# Mutating a minibinder against DinB

The binder covered a surface of the Bacillota damage-inducible protein DinB where a helix bearing several glutamates lies beside loops that offer hydrophobic side chains, arginines and exposed backbone. All structures and binding effects described here were predicted by computation, and none is an experimental result.

Target sequence: MGELLTPASLLEMMEGNRRLTLRVIEAFPEEELFHFKAAEAMRPFSEMVVEFLEIEEAYIRGIVTGEWVLRAPEGLDTKQKLLDACAAVRQRTRELWPQITVERLLTEERDNLFGPQPQTNLSRLIYALENEIHHRGQGYTYLRMLGIQPPPFYVR

Starting binder, 65 residues: MEFPGKDPAARAFVREVAEKARAAKTPSEKWAVYREFSGKLGKQKFSDEFFELIQLYMMEEALPD

In the starting model, the binder's helix 2 lay against target Glu47, Glu51, Glu54, Leu70, Leu113 and Phe114. Helix 3 followed the target loop from Arg110 to Gln117, and the binder's tail reached target Arg43. Each variant was made from the best design so far, called the incumbent, and compared with it. All mutations were in the binder.

## 1. Pro27Gln + Gly39Asn

With Pro27Gln + Gly39Asn, both in helix 2, the modelled interaction got stronger. Gln27 kept the contact with target Arg43 and added Met42. Gly39 had only grazed target Asn112, whereas Asn39 rested against Val69 and hydrogen-bonded to the Leu70 backbone, a natural partner for an amide. Either mutation could have outweighed the packing lost along helix 3, and both were carried forward.

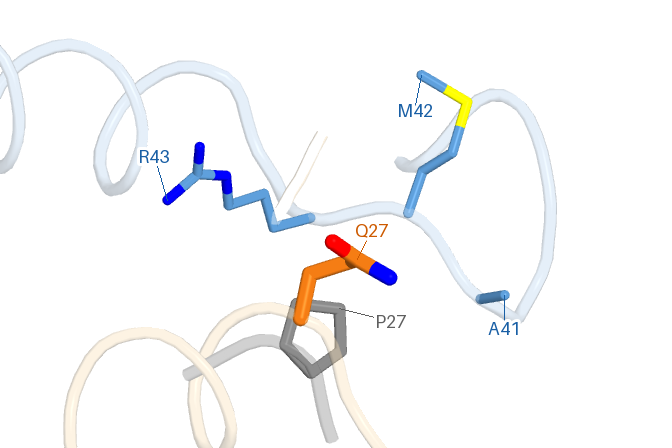
Pro27Gln near target Ala41, Met42 and Arg43, with the old side chain gray, the new one orange and target residues blue. Dashes in these pictures mark polar contacts in a single prediction; the text follows the consensus of the predictions, so the two can differ.

## 2. Gln27Ile + Arg35Met + Glu52Asp + Gln55Trp

Gln27Ile + Arg35Met + Glu52Asp + Gln55Trp was predicted to be severely damaging. The binder could not be placed reliably, so only the old contacts offered clues. Methionine could not reproduce Arg35's salt bridge to target Glu54, and tryptophan may have been too bulky where Gln55 had bonded to the backbone of target Asp111 and Asn112.

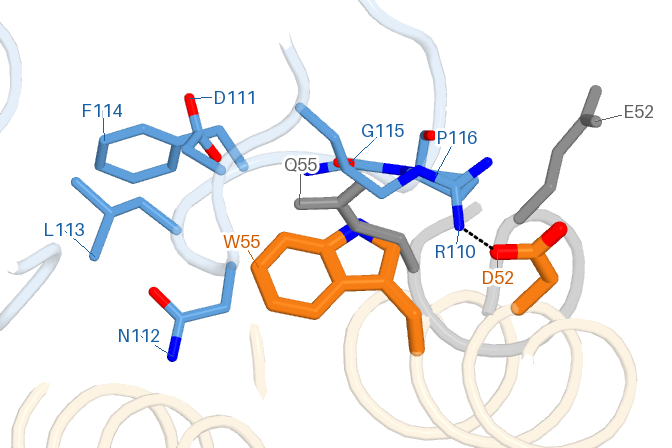
Gln55Trp and Glu52Asp beside the target stretch from Arg110 to Pro116.

## 3. Asn39Arg + Gly42Ala

The Asn39Arg + Gly42Ala variant was predicted to bind far more weakly, and its position on the target was uncertain. Losing the amide that bonded to target Leu70 was one possible cause; adding a methyl group close to target Asn112 was another.

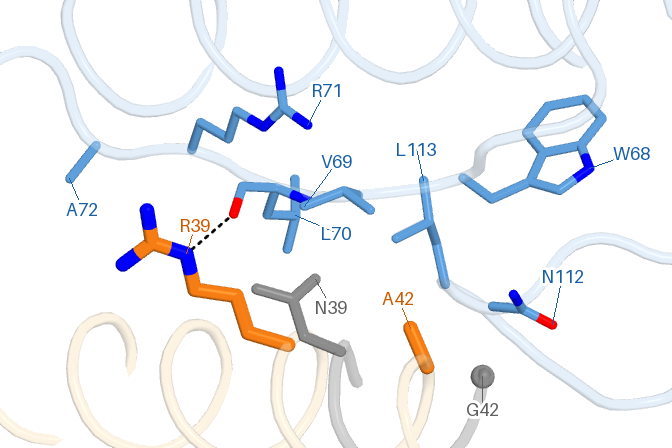
Asn39Arg and Gly42Ala with target Trp68, Val69, Leu70 and Asn112.

## 4. Gln27Pro + Asn39Gly + Asp65Gln

Gln27Pro + Asn39Gly + Asp65Gln weakened the modelled interaction. The two reversions gave up the contacts with target Met42, Val69 and Leu70, while the tail mutation removed only glancing ones. This supported the reading of variant 1 without separating position 27 from position 39.

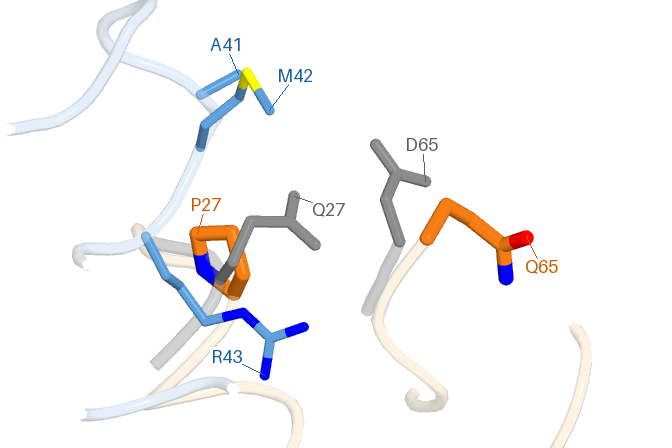
Gln27Pro and Asp65Gln with target Ala41, Met42 and Arg43.

## 5. Arg35Lys + Phe51Ala

Arg35Lys + Phe51Ala was predicted to be tolerated, with no clear gain, so the incumbent stayed. Lys35 preserved the positive charge and the salt bridge to target Glu54. Ala51 lost the ring's packing against target Arg110, Asp111 and Asn112, but new contacts elsewhere, including a backbone hydrogen bond between binder Gln27 and target Ala41, may have compensated.

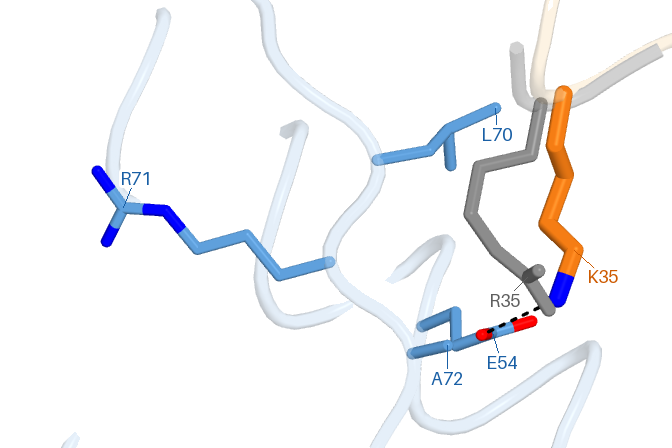
Arg35Lys with target Glu54, Leu70, Arg71 and Ala72.

## 6. Tyr34Ser + Gly42Trp

After Tyr34Ser + Gly42Trp, the modelled interaction became much weaker. Tyr34, in helix 2, had covered target Leu113 and Phe114, whereas the short serine made no lasting contact. Trp42 found target Trp68, Asp111 and Asn112, but binder Gln55 lost its hydrogen bond to Asn112. Uncovering the hydrophobic patch was a likely cost, though the tryptophan may also have interfered.

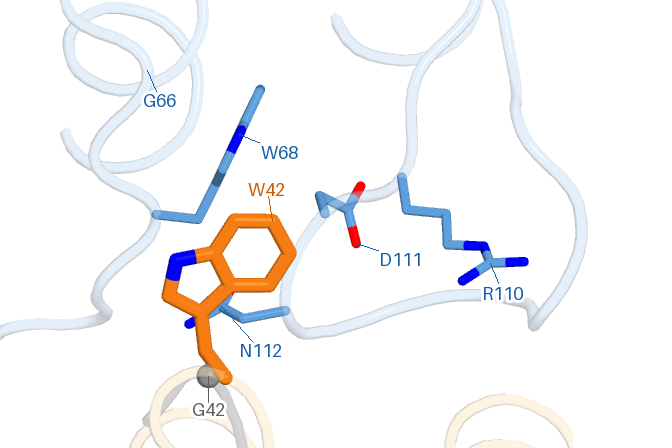
Gly42Trp with target Trp68, Asp111 and Asn112.

## 7. Ala10Ser + Tyr34Phe + Leu53Ala + Gln55Ser

The variant carrying Ala10Ser + Tyr34Phe + Leu53Ala + Gln55Ser was predicted to bind more tightly and became the incumbent. Phe34 gave up a hydrogen bond to the target Leu113 backbone but packed against Leu70 as well as Leu113 and Phe114. Ser55 also shed hydrogen bonds to the target backbone, while binder Leu41, Phe51 and Met59 gained packing on target Asn112, Pro116 and Phe114, respectively. Positions 10 and 53 lay outside the interface. A closer nonpolar fit may have more than repaid the lost bonds.

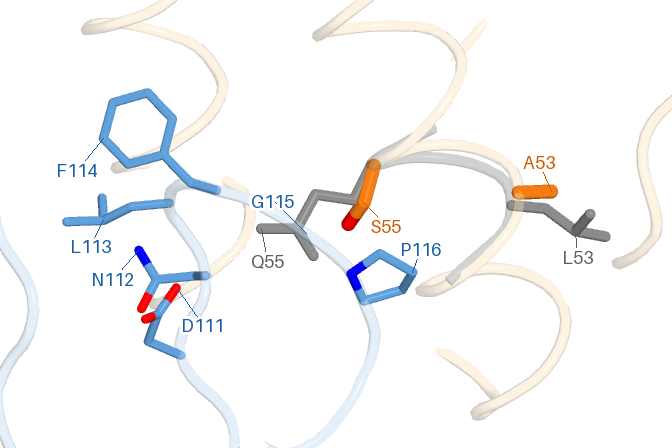
Gln55Ser and Leu53Ala with target residues Asp111 to Pro116.

## 8. Phe34Glu + Leu41Gln

Phe34Glu + Leu41Gln was predicted to be highly damaging, and no dependable complex emerged. In the old arrangement, Glu34 would have put a charge among target Leu70, Leu113 and Phe114, probably at a high cost in lost hydration. Gln41 also replaced the leucine that had leaned on target Asn112.

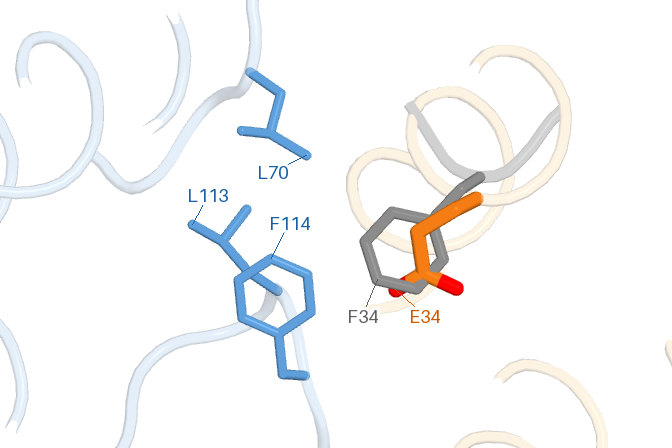
Phe34Glu with target Leu70, Leu113 and Phe114.

## 9. Ser38Asp + Asp48Glu + Phe51Ile

Predicted binding fell sharply with Ser38Asp + Asp48Glu + Phe51Ile, and the binding mode was unresolved. Ser38 had sat close against target Leu113, where a larger, charged side chain might fit poorly. The helix 3 mutations could also have disturbed Asp48's salt bridge to target Arg110 and the packing beside it.

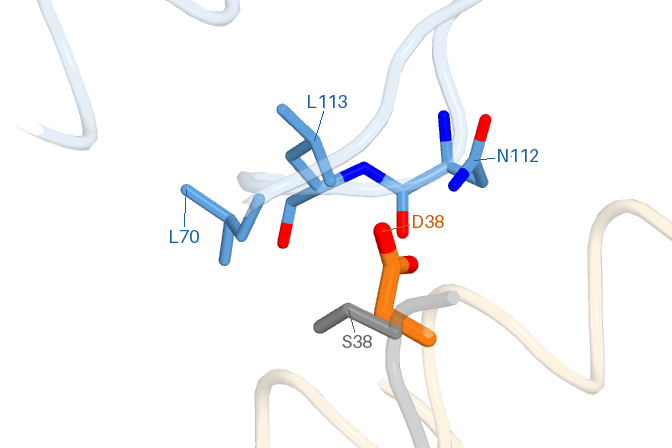
Ser38Asp with target Leu70, Asn112 and Leu113, the variant overlaid on the earlier design's pose.

## 10. Asn39Glu + Glu52Lys + Leu56Phe + Pro64Leu

Asn39Glu + Glu52Lys + Leu56Phe + Pro64Leu made the modelled interaction far weaker. Asn39 had bonded to target Leu70, Glu52 and Leu56 had touched target Pro116, and Pro64 had met target Arg43. With so many sites altered and no trustworthy structure, the contacts did not identify a cause.

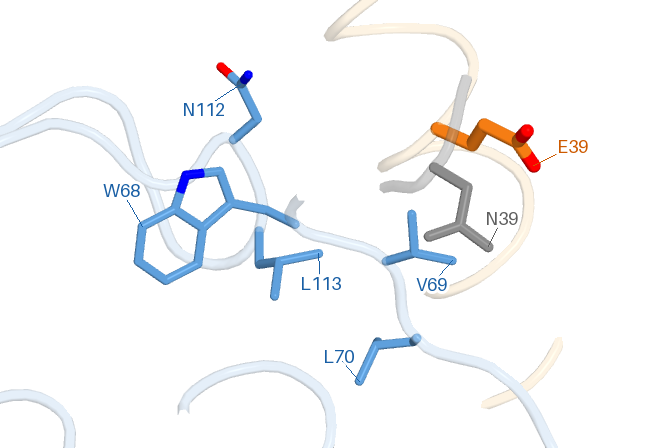
Asn39Glu with target Trp68, Val69 and Leu70.

## 11. Trp31Arg + Phe51His + Met59Arg

With Trp31Arg + Phe51His + Met59Arg, the binder was predicted to bind much more weakly. Trp31 had spanned target Glu51, Glu54, Ile55, Leu70 and Phe114 while hydrogen-bonding to Glu54. Arg31 formed salt bridges with both glutamates, but lost the hydrophobic contacts and approached the positive target Arg43. His51 packed less extensively, and Arg59 exchanged packing on target Phe114 for a bond to its backbone. The new polar pairings apparently could not replace the nonpolar surface.

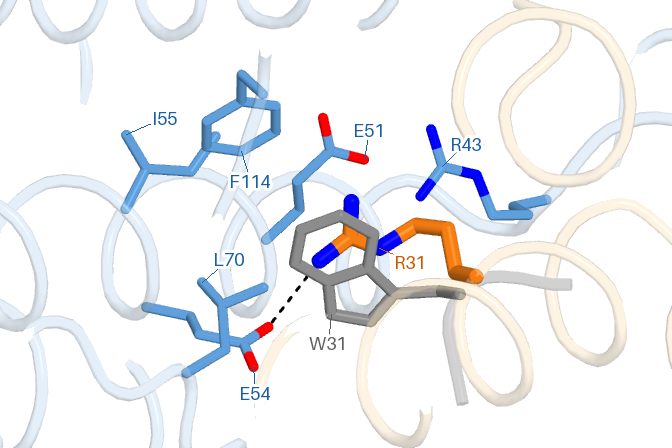
Trp31Arg with target Arg43, Glu51, Glu54, Ile55, Leu70 and Phe114.

## 12. Phe34Trp + Phe51Trp + Glu52Arg

Phe34Trp + Phe51Trp + Glu52Arg was predicted to be damaging. Both tryptophans stayed at the interface, but Trp34 traded target Leu70 for a hydrogen bond to the Leu113 backbone, much like the original tyrosine. Binder Leu41 and Met59 lost packing, and Arg52 came near target Arg110. Poorer fit and charge repulsion were both plausible causes.

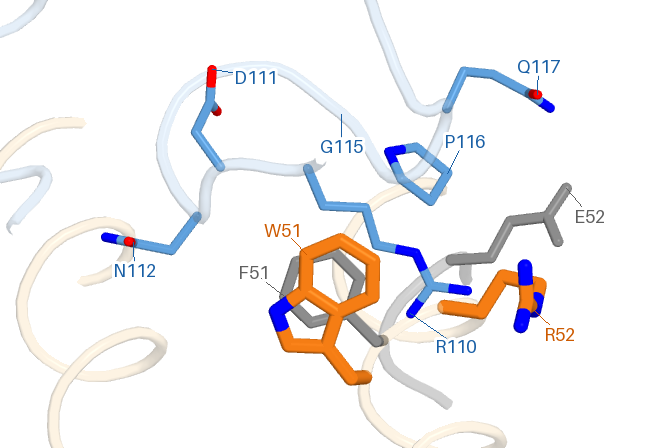
Phe51Trp and Glu52Arg with target Arg110, Asn112, Pro116 and Gln117.

## 13. Gln27Glu + Arg35Gly + Leu41Asp

Much weaker binding was predicted for Gln27Glu + Arg35Gly + Leu41Asp, which had no well-defined position on the target. Glycine removed the side chain that had paired with target Glu54 and lain against Leu70 and Ala72. Both glycine and aspartate are also poor helix formers, so helix 2 itself may have suffered.

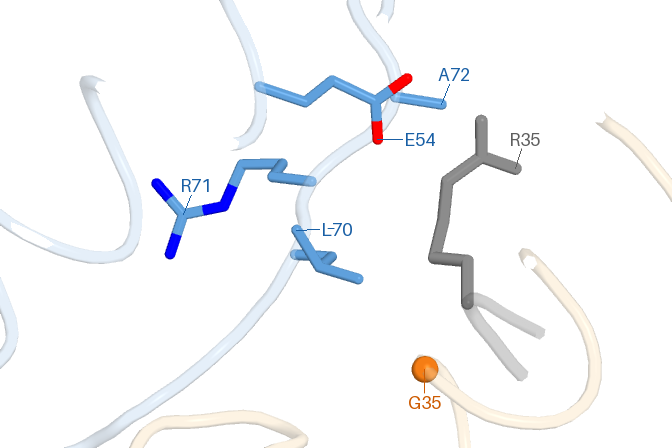
Arg35Gly with target Glu54, Leu70 and Ala72, the variant superimposed on the earlier design's pose.

## 14. Phe51Leu + Leu56Gly + Met59Ala + Pro64Asp

The modelled interaction weakened greatly with Phe51Leu + Leu56Gly + Met59Ala + Pro64Asp. Leu51 only brushed target Pro116, and the other mutated residues let go of target Pro116, Phe114 and Arg43. Helix 2 lost some packing too. Since alanine at position 51 had been tolerated in variant 5, the cumulative trimming seemed a likelier cause than the loss of that ring alone.

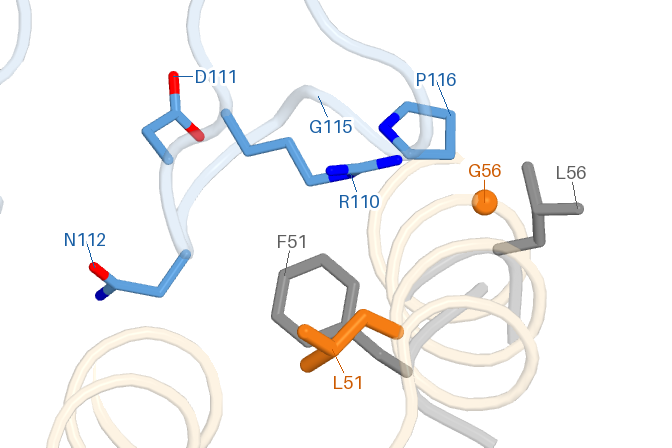
Phe51Leu and Leu56Gly with target Arg110, Asn112 and Pro116.

## 15. Ser38Ala + Met58Leu + Leu63Val

Ser38Ala + Met58Leu + Leu63Val was predicted to be advantageous, and all three were carried forward. Ala38 kept the backbone hydrogen bond to target Asn112 and the contact with Leu113, which a methyl group may suit better than a hydroxyl. Val63 still met target Phe114, and Leu58 made no steady contact. The added packing appeared elsewhere, from binder Phe51, Glu52 and Met59 onto target Asp111, Gln117 and Pro116, suggesting that helix 3 had settled closer.

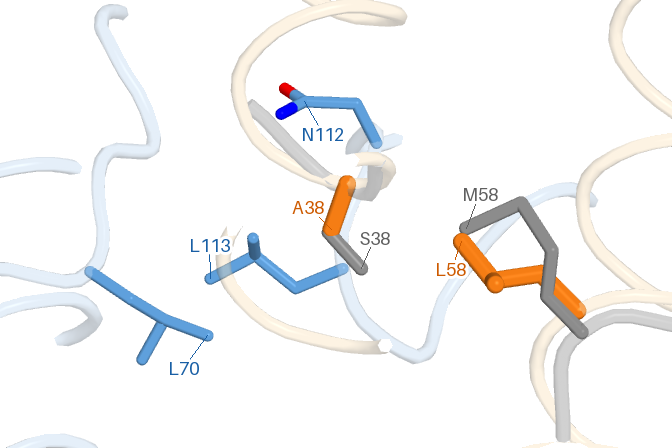
Ser38Ala and Met58Leu with target Leu70, Asn112 and Leu113.

## 16. Phe34Leu + Asn39Gly

The Phe34Leu + Asn39Gly variant was predicted to bind far more weakly and gave no credible bound structure. Leucine, although hydrophobic, may not have spanned target Leu70, Leu113 and Phe114 as the ring had. Glycine removed the amide that bonded to Leu70, as in variant 4.

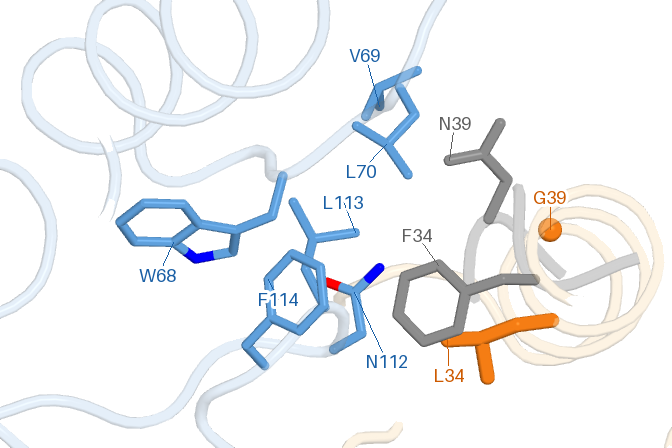
Phe34Leu and Asn39Gly with target Val69, Leu70, Leu113 and Phe114, the variant placed in the earlier design's pose.

## 17. Ala38Val + Asp48Leu + Pro64Asp

Ala38Val + Asp48Leu + Pro64Asp was predicted to be very damaging. Val38 retained alanine's contacts, but its binder neighbours Phe34 and Leu41 lost target Leu113 and Asn112, perhaps displaced by the branched side chain. Leu48 forfeited the salt bridge to target Arg110. Asp64 gained one with target Arg43 but lay near the like-charged target Glu51.

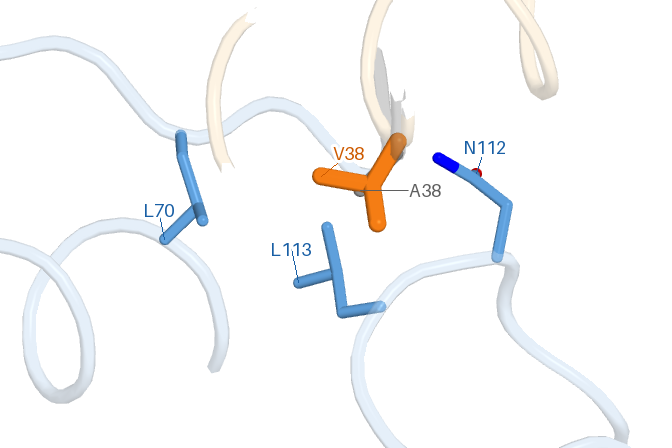
Ala38Val with target Leu70, Asn112 and Leu113.

## 18. Thr26Val + Trp31Lys + Ser55Val

With Thr26Val + Trp31Lys + Ser55Val, the modelled interaction got much weaker, and the complex was too uncertain to inspect. Thr26 had made no steady contact, and Ser55 had touched only target Pro116. Loss of the broad Trp31 ring was therefore the leading suspect, consistent with variant 11, although neither variant isolated it.

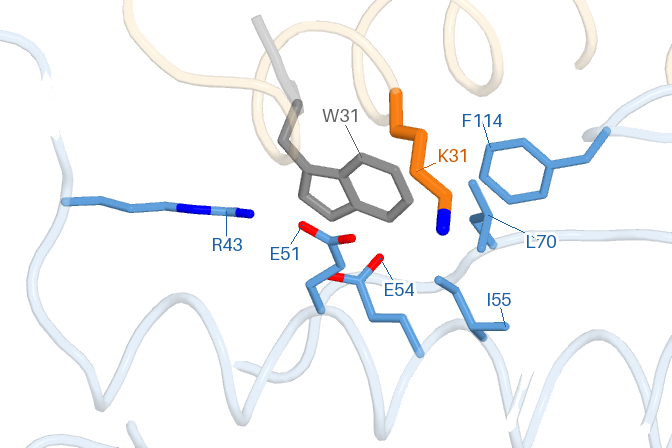
Trp31Lys with target Glu51, Glu54, Ile55, Leu70 and Phe114, the variant overlaid on the earlier design's pose.

## The best design

Variant 15 was the best overall and was predicted to bind far more tightly than the start. It combined the mutations of variants 1, 7 and 15, and its interface was modelled with confidence.

Final binder: MEFPGKDPASRAFVREVAEKARAAKTQSEKWAVFREFANKLGKQKFSDEFFEAISLYLMEEAVPD

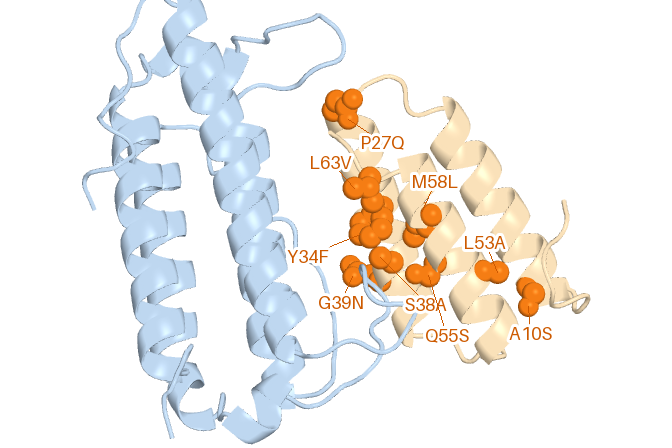
The final complex, with the target pale blue, the binder pale orange and side chains that differ from the start as orange spheres.

## What this target wants from a binder

The predictions favored an aromatic centre on helix 2: tryptophan at position 31, reaching from the target's glutamates to Ile55, Leu70 and Phe114, and phenylalanine at 34, covering target Leu70, Leu113 and Phe114. Around it they favored arginine or lysine at 35 for target Glu54, a small residue at 38 against Leu113, and the pairing of glutamine at 27 with asparagine at 39, which bonded to the Leu70 backbone.

On helix 3, the preferred design kept Asp48 opposite target Arg110, a small serine at 55, and Glu52, Leu56 and Met59 around target Pro116. The ring at binder position 51 appeared more dispensable.

The predictions disfavored variants with charged or smaller residues at 31 and 34, bulk at 38, a positive charge at 52, or several helix 3 side chains trimmed at once. New salt bridges did not rescue variants that lost hydrophobic packing. Because every variant carried several mutations, these preferences for individual positions remain inferences.